# Editing a nanobody against 5-formyltetrahydrofolate cyclo-ligase

The target is 5-formyltetrahydrofolate cyclo-ligase from Bacillaceae.

Target sequence: MVTKRDIRDEVSGKLESMSDEEWRGWSKEIAKHLISSSLWKRAEVLALTISRGKEVDTYFLIETAWKQGKKVVVPRTNFKNREMAFYELTSFDQLEDGPYNLKEPNLRRCSAIDPKKIELVIVPGLAFDKNGSRLGFGGGFYDRFLPQTKAQRIALAFPCQIVPLVPTEPHDCLIDHIINPDGFLS

Starting nanobody, numbered sequentially along the chain: EVQLVESGGGVVQPGRSLRLSCAASGFAISKRDMHWVRQAPGKGLEWIGNIKVDGSTDYNPSLKSLVTISRDDSTNTLYLQMNSLRAEDTAIYYCARFYARLLPFLEDLRNNGSWGKGTLVTVSS

This is the structural model for those sequences.
Amino acid sequence: MVTKRDIRDEVSGKLESMSDEEWRGWSKEIAKHLISSSLWKRAEVLALTISRGKEVDTYFLIETAWKQGKKVVVPRTNFKNREMAFYELTSFDQLEDGPYNLKEPNLRRCSAIDPKKIELVIVPGLAFDKNGSRLGFGGGFYDRFLPQTKAQRIALAFPCQIVPLVPTEPHDCLIDHIINPDGFLS
Amino acid sequence: EVQLVESGGGVVQPGRSLRLSCAASGFAISKRDMHWVRQAPGKGLEWIGNIKVDGSTDYNPSLKSLVTISRDDSTNTLYLQMNSLRAEDTAIYYCARFYARLLPFLEDLRNNGSWGKGTLVTVSS
């Protein structure tokens, strides 16, 4: 039986070994598909992560959203209680270095947003399957957050992050749409 | 089978330097992000730093000036150079293979990565 640990180890290795050229090219294709979608065009309030390492690049998406007059909100986490809240970001200069090399909104410069106002959320994860199951990073942050909003849940995934089956737990939230370099999977 | 074996620990006097080694088998360390983590007596796990596939390194800010991580791809060996050792550097030192995004969950990482059994460093005057 394939476990969450097996999937994490296999997918992590593939992400870590991805060349910068592949990372950049695939991130660009994923962004193109998302930005041209009706989901993106209709949304006025977007929740995105600040990408790092070999995650799908979100910096271009954030800049595009701002250029289009959309409100961008980004997470700040409390790892002790495993909660997070989202804050409006209007410039990357509002980010500060958080724990564990995270970029987080500076609370003195950013305002929290009511989760109910979020219309589209980019949900991070290590791996996804075609049923919308998501293997996260182990904290359950998005599984606790997503029920607070009615936003469309979108995952951005490189090819290696799509797996045949993600083992699920009772409280795991499903993803509505998955986008890879070739387009929408569902 | 993935195996990580640390060596080079022992008793050292304060102010001295020590280099730890981690022999890896079952995978190429040049293709994975590799980490050093330590656990002092009675304390939780503390991340020291990593070396990434592209050869770049990140360090715990509190240790950055005292440690250097390197690897030798031809011998599949990870190194930790520690300088100006202090009594508080007494710990079991582990090498580990895990995805860096999981660092916030360091205490859970023994279930989500490959770890050696550790090597003890005792800094005593």
């Amino acid at each position: 039986m394939v476990t969450k640990r097996d999937i994490r180890d296999e997918v992590s290795g593939k992400l870590e070994s991805m060349s910068d050229e592949e990372w950049r090219g695939w991130s660009k294709e994923i962004a193109k598909h998302l930005i041209s979608s009706s989901l993106w065009k209709r949304a006025e309030v977007l929740a995105l992560t600040i990408s790092r390492g070999k995650e799908v690049d979100t910096y271009f998406l954030i800049e595009t959203a701002w250029k289009q007059g959309k409100k961008v909100v980004v997470p700040r986490t409390n790892f002790k209680n495993r909660e997070m809240a989202f804050y409006e970001l209007t410039s990357f200069d509002q980010l500060e270095d958080g724990p564990y090399n995270l970029k987080e909104p500076n609370l003195r410069r950013c305002s929290a947003i009511d989760p109910k106002k979020i219309e589209l959320v980019i949900v991070p994860g290590l791996a996804f399957d075609k049923n919308g199951s998501r293997l996260g990073f182990g904290g359950g942050f998005y599984d606790r957050f997503l029920p607070q909003t009615k936003a469309q849940r979108i995952a951005l995934a490189f090819p290696c992050q799509i797996v045949p089956l993600v083992p699920t737990e009772p409280h795991d939230c499903l993803i509505d749409h998955i986008i890879n370099p070739d387009g929408f999977l569902s | 089978e993935v195996q990580l074996v640390e060596s080079g620990g022992g008793v050292v006097q304060p102010g001295r330097s020590l280099r730890l080694s981690c022999a890896a088998s079952g995978f190429a360390i040049s293709k994975r992000d590799m980490h050093w983590v330590r656990q002092a007596p009675g304390k939780g796990l503390e991340w020291i730093g990593n070396i990434k596939v592209d050869g770049s390194t990140d360090y715990n800010p509190s240790l950055k000036s005292l440690v250097t991580i390197s690897r030798d791809d031809s011998t599949n060996t990870l190194y930790l150079q520690m300088n100006s050792l202090r009594a508080e550097d007494t710990a079991i030192y582990y090498c580990a293979r895990f995805y860096a995004r999981l660092l916030p969950f360091l205490e859970d990482l023994r279930n989500n990565g490959s770890w050696g059994k550790g090597t003890l460093v005792t800094v005593s005057s």

All structures and binding outcomes here are computed predictions, not measurements.

## Design 1: N111→Q

Swapped into the starting nanobody, our first parent, N111→Q does not alter predicted binding. In the binder's CDR3 loop, N111 only grazes target R5, and glutamine does the same. Lengthening this peripheral amide seems to offer nothing new, so the parent stays.

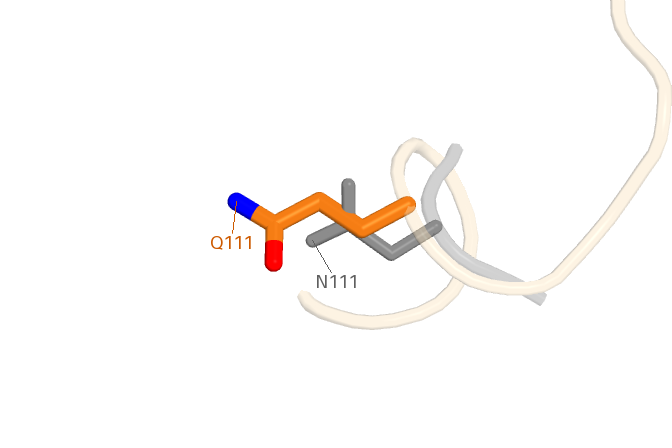
N111→Q, with the old side chain gray and the new one orange; target residues, blue in close-ups, are too distant to appear here. The close-ups each come from a single predicted structure, whose polar contacts are dashed; a bond that most other predictions lack is treated as absent in the text.

## Design 2: R32→S/Y99→R/L102→I

Predicted binding after R32→S/Y99→R/L102→I is far worse than the parent's. In CDR1, R32 forms salt bridges with target D9 and E16. In CDR3, Y99 nestles among target S12, L15, E16, L126 and F137, while binder L102 also leans on F137. The variant cannot be placed reliably and is dropped. Lost charge pairing and lost aromatic packing are both plausible causes.

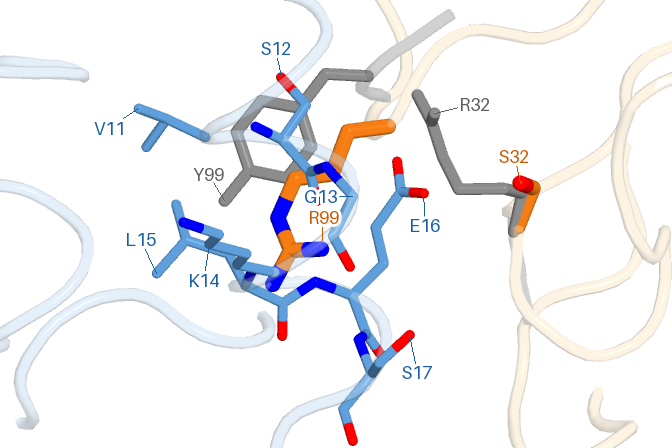
Y99→R and R32→S laid onto the parent's pose, near target S12, G13, L15 and E16.

## Design 3: L103→W/N111→W

Consider L103→W/N111→W, which is predicted to worsen binding greatly. Binder L103 rests against target Y100, and binder N111 sits at the edge of the interface. No trustworthy pose emerges with the tryptophans. Their bulk may crowd the site or reshape CDR3, but we cannot assign the loss to either, and neither is kept.

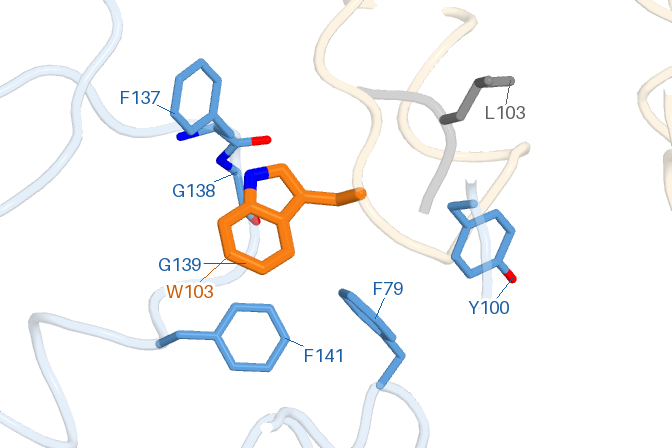
L103→W overlaid on the parent's pose, with target F79, Y100, F137 and F141.

## Design 4: Y99→R

On its own, Y99→R seems to hurt predicted binding severely. The model finds no dependable pose, so we reason from the parent, which stays. The tyrosine ring covers a partly hydrophobic patch that includes target L15, L126 and F137, where a flexible, charged arginine is probably a poor substitute. This edit could account for the loss in design 2, though that does not clear its companions.

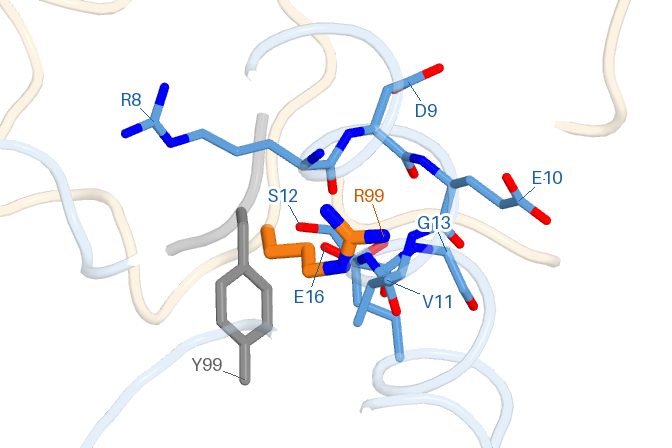
Y99→R superimposed on the parent's pose, beside target R8, D9, S12 and E16.

## Design 5: N112→M

With N112→M present, the binder's hold on the target is expected to loosen. The CDR3 asparagine hydrogen-bonds to target R8, whereas methionine merely lies against it. Nonpolar contact appears to be a poor trade for a polar partner beside this arginine. The parent keeps N112.

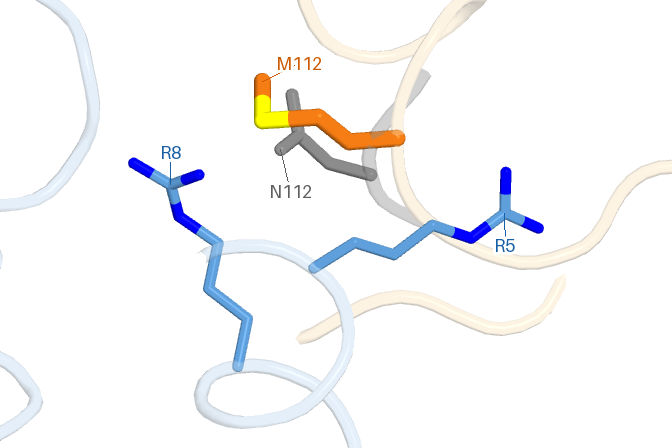
N112→M beside target R5 and R8.

## Design 6: R32→L/Y99→W

Our model suggests that R32→L/Y99→W strongly hinders recognition of the target. Leucine cannot reproduce the salt bridges from R32 to target D9 and E16. Tryptophan keeps binder position 99 aromatic but may be too large for the space tyrosine fills. Without a reliable pose or separate edits, both explanations remain open, and the pair is discarded.

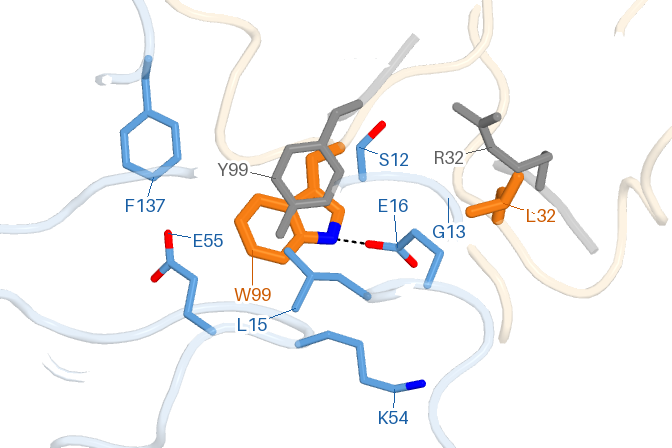
Y99→W and R32→L, with target S12, L15, E16, K54 and F137.

## Design 7: F105→M

Introduced into the parent, F105→M leaves modelled binding about the same. In CDR3, F105 lies against target F79, F137, G138, G139 and F141. Methionine still reaches F79, G139 and F141, suggesting that a flexible hydrophobic chain can do much of the ring's job. With no gain, F105 stays.

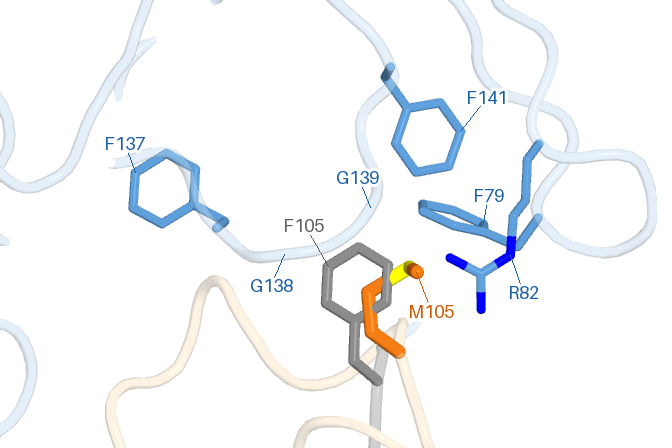
F105→M among target F79, R82, F137, G138, G139 and F141.

## Design 8: Y99→D/G113→Y

After Y99→D/G113→Y, computed binding falls far below the parent's. The variant's placement is uncertain, and it is set aside. Aspartate would put a small, charged group beside target L15 and F137, and near the like-charged E16. Binder G113 makes a backbone hydrogen bond to target R5, which a bulky tyrosine might disturb. Either edit could contribute.

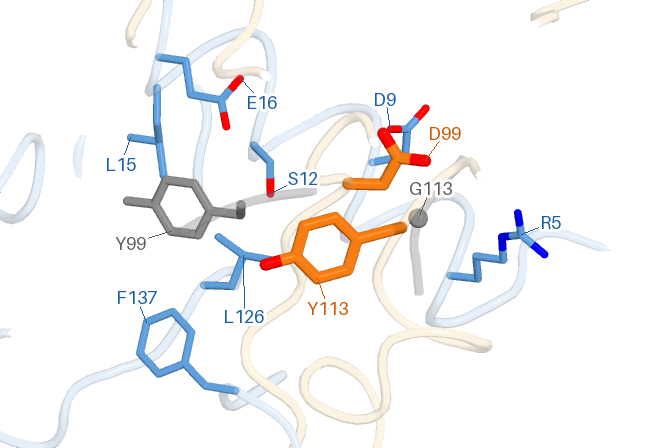
Y99→D and G113→Y laid onto the parent's pose, with target R5, L15, E16 and F137.

## Design 9: N112→D

Consider N112→D, which improves predicted binding. The hydrogen bond to target R8 becomes a salt bridge, and the backbone of D112 now hydrogen-bonds to target R5. Elsewhere, binder R32 gains a hydrogen bond to the backbone of target D9.

Compare this with methionine in design 5. Aspartate keeps asparagine's size while adding a negative charge, which plausibly suits these helical arginines. This design becomes the parent.

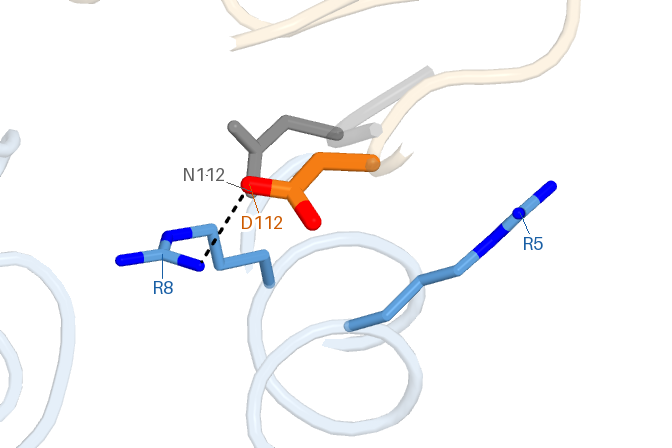
N112→D beside target R5 and R8.

## Design 10: D33→Y/D112→E

The pair D33→Y/D112→E seems not to matter for predicted binding. In CDR1, tyrosine removes a negative charge close to target E16 while preserving the backbone hydrogen bond and packing there. Binder E112 keeps the salt bridge to target R8 but loses the bond to R5.

Meanwhile, binder K31 releases target S17, and binder R32 trades its hydrogen bond to the target's D9 backbone for one to S12. Gains and losses may cancel, and the parent is unchanged.

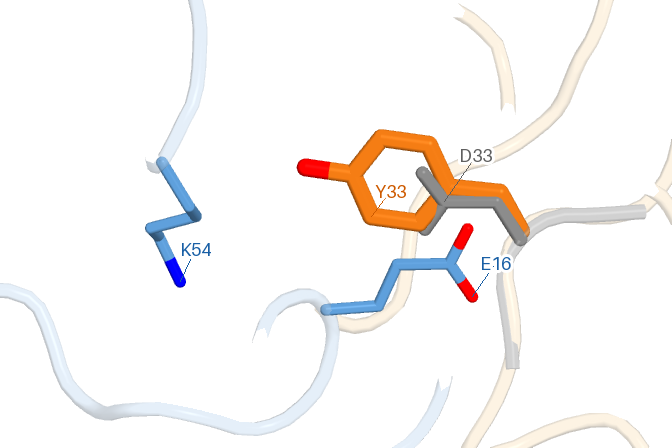
D33→Y with target E16 and K54.

## Design 11: R97→N

Once R97→N is present, the binder's hold is expected to loosen sharply. At the base of CDR3, R97 forms a salt bridge with target D9. Asparagine is shorter and neutral, and the model no longer settles on a convincing complex. This single edit suggests that the bridge is an anchor, although arginine may also support the loop's shape. R97 is retained.

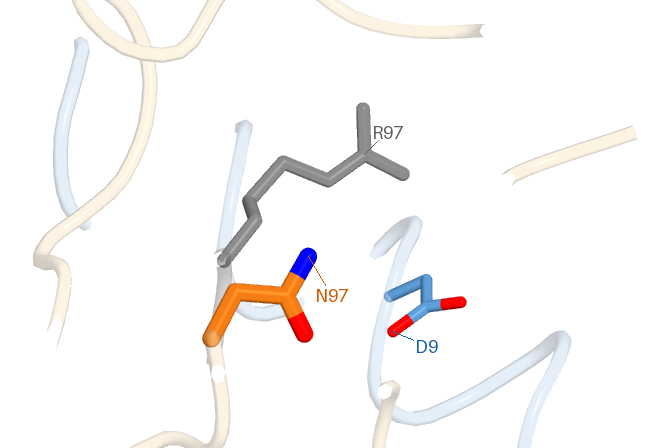
R97→N next to target D9.

## Design 12: R101→S

Our model suggests that R101→S does not affect recognition of the target. This CDR3 arginine has mixed surroundings: it pairs with target E55 but sits near the positive target R52. Serine gives up both attraction and repulsion, makes a backbone hydrogen bond to R52 and still touches target F137. Binder K31 loses its bond to target S17. The exchange looks roughly even, and the parent stays.

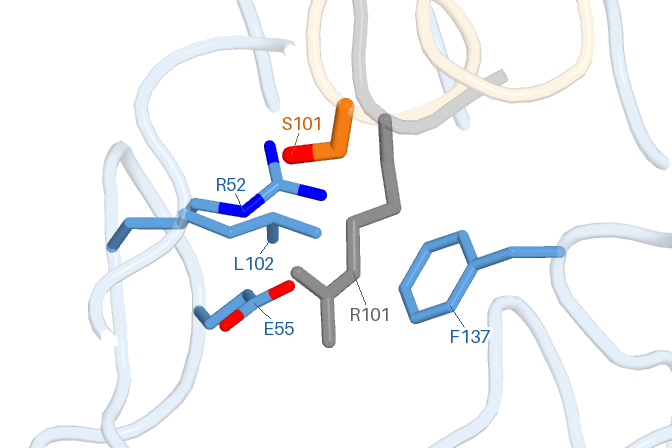
R101→S with target R52, E55, L102 and F137.

## Design 13: D33→R/R97→P/R101→H

Swapped into the parent, D33→R/R97→P/R101→H badly impairs predicted binding. No credible pose shows whether R33 could pair with target E16, or how H101 would meet target E55. Proline removes the salt bridge to target D9 and constrains the backbone. Design 11 makes that edit a natural suspect, but it is not isolated here. None of the edits is kept.

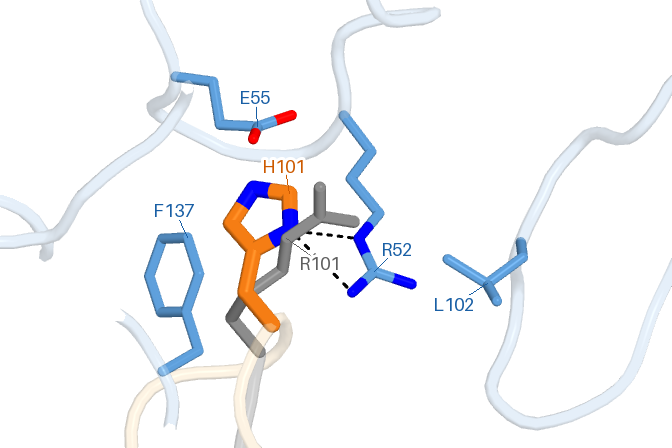
R101→H with target R52, E55, L102 and F137.

## Design 14: Y99→F/R101→S

Modelled binding after Y99→F/R101→S is better than the parent's. F99 preserves tyrosine's packing and also reaches target K54, while S101 hydrogen-bonds to target E55 without placing a positive charge near R52. Binder P104 gains contact with target L102, although backbone bonds from binder K31 and G113 disappear.

Since R101→S alone is neutral, Y99→F appears to make the difference, at least alongside serine. Perhaps this patch prefers the ring without its hydroxyl. Both edits enter the new parent.

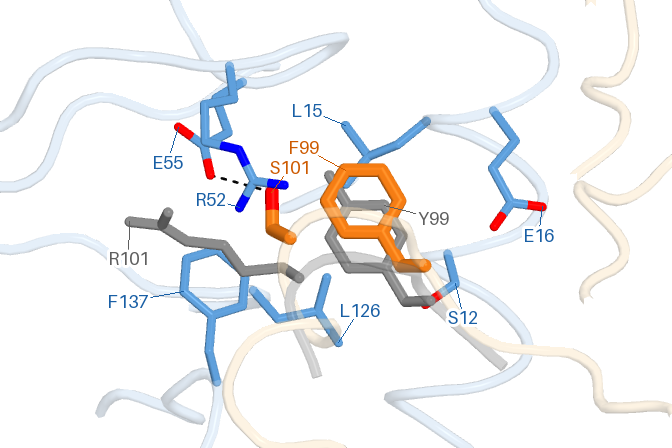
Y99→F and R101→S, with target L15, E16, R52, E55, L126 and F137.

## Design 15: R32→Y/F105→N

Consider R32→Y/F105→N, which greatly worsens computed binding. Tyrosine cannot replace the salt bridge from R32 to target E16. Asparagine, unlike the methionine tolerated at binder position 105, offers little hydrophobic surface to target F79, F137 and F141. Either loss could matter, and the pose is too uncertain to say more. The parent stands.

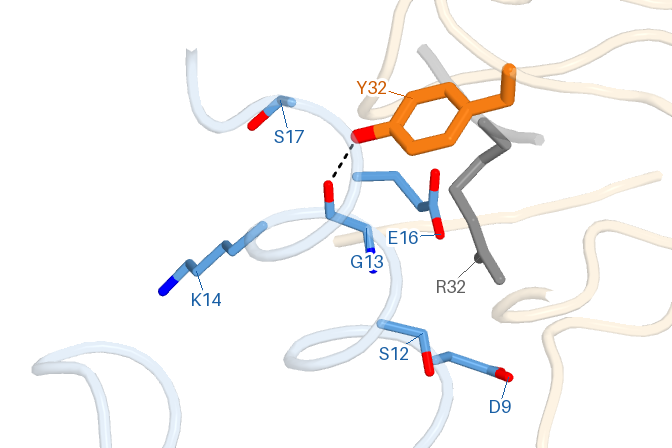
R32→Y near target D9, S12, G13 and E16.

## Design 16: L102→M/D108→E/G113→E

Together, L102→M/D108→E/G113→E seem to help predicted binding. All lie in CDR3. M102 keeps leucine's contacts with target R8 and F137 and extends to L126. E108 retains the salt bridge to target R82 while also touching G138 and hydrogen-bonding to the backbone of G139. Where the parent's G113 has no stable contact, E113 lies against target R5 and forms a salt bridge with it.

Longer reach plausibly helps at each position, but no edit earns individual credit. This design becomes the parent.

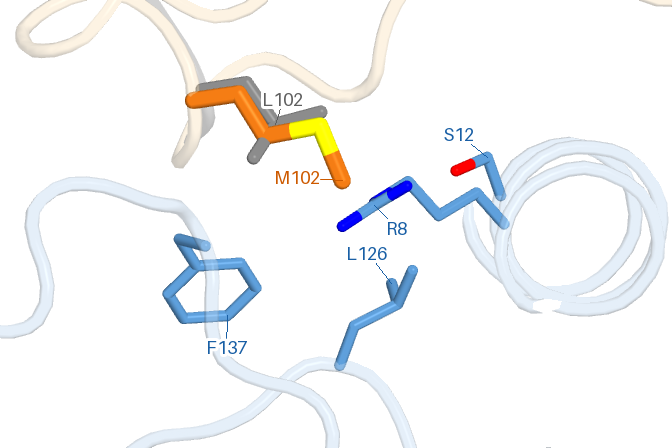
L102→M with target R8, S12, L126 and F137.

## Design 17: F99→Y/D112→E/E113→G

With F99→Y/D112→E/E113→G in place, the binder's hold is predicted to loosen greatly. Restoring tyrosine loses contact with target K54. Restoring glycine exchanges the salt bridge to target R5 for a backbone hydrogen bond. E112 gains a bridge to target R8, whereas D112 in this parent only rests against R5.

The reversions may outweigh that gain, though these modest contact changes do not fully explain so large a drop. The parent is kept.

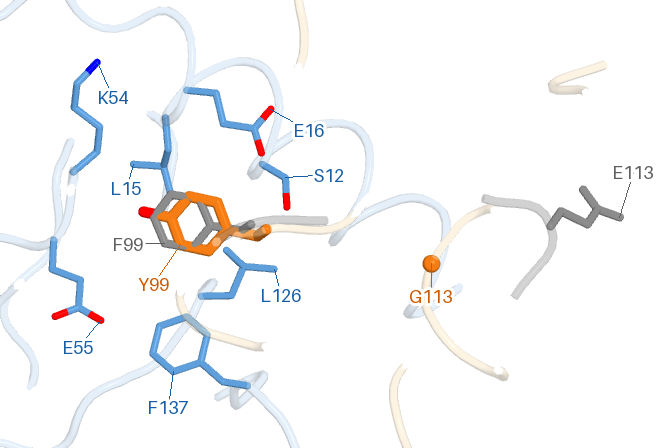
F99→Y and E113→G, with target S12, L15, E16, K54, L126 and F137.

## The resulting nanobody and what the target wants

Design 16 is the best overall, with far better predicted binding than the start and a confidently modelled interface. It carries Y99→F/R101→S/L102→M/D108→E/N112→D/G113→E.

Final sequence: EVQLVESGGGVVQPGRSLRLSCAASGFAISKRDMHWVRQAPGKGLEWIGNIKVDGSTDYNPSLKSLVTISRDDSTNTLYLQMNSLRAEDTAIYYCARFFASMLPFLEELRNDESWGKGTLVTVSS

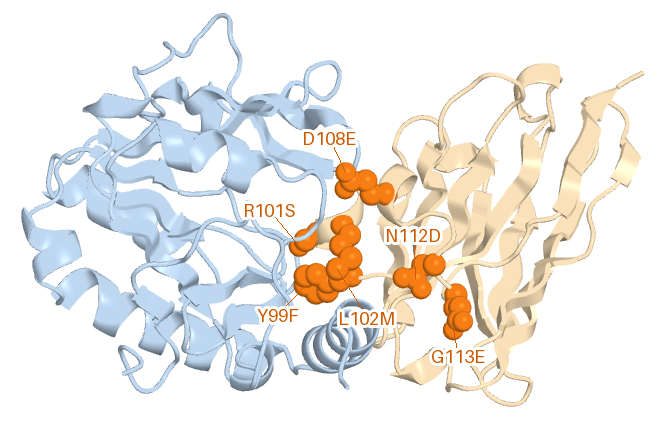
The whole final complex, with the target pale blue, the binder pale orange and side chains that differ from the start as orange spheres.

The predictions favor a hydrophobic CDR3 core. Binder position 99 does best with phenylalanine against target L15, L126 and F137. Binder M102, L103 and P104 extend the packing across target F137, Y100 and F79, while binder position 105 accepts phenylalanine or methionine.

Around that core, they favor complementary charges. Binder R32 and R97 face target E16 and D9, and acidic side chains at binder positions 108, 112 and 113 sit by target R82 and the helix bearing R5 and R8. Serine suffices at binder position 101, between opposite target charges.

The clearest things to avoid in the binder, each predicted from a single edit, are arginine at 99, asparagine in place of R97 and methionine at 112. Replacing R32, putting aspartate or tryptophan at 99, adding tryptophans at 103 and 111, or putting asparagine at 105 also looks risky, though that evidence comes only from combined edits.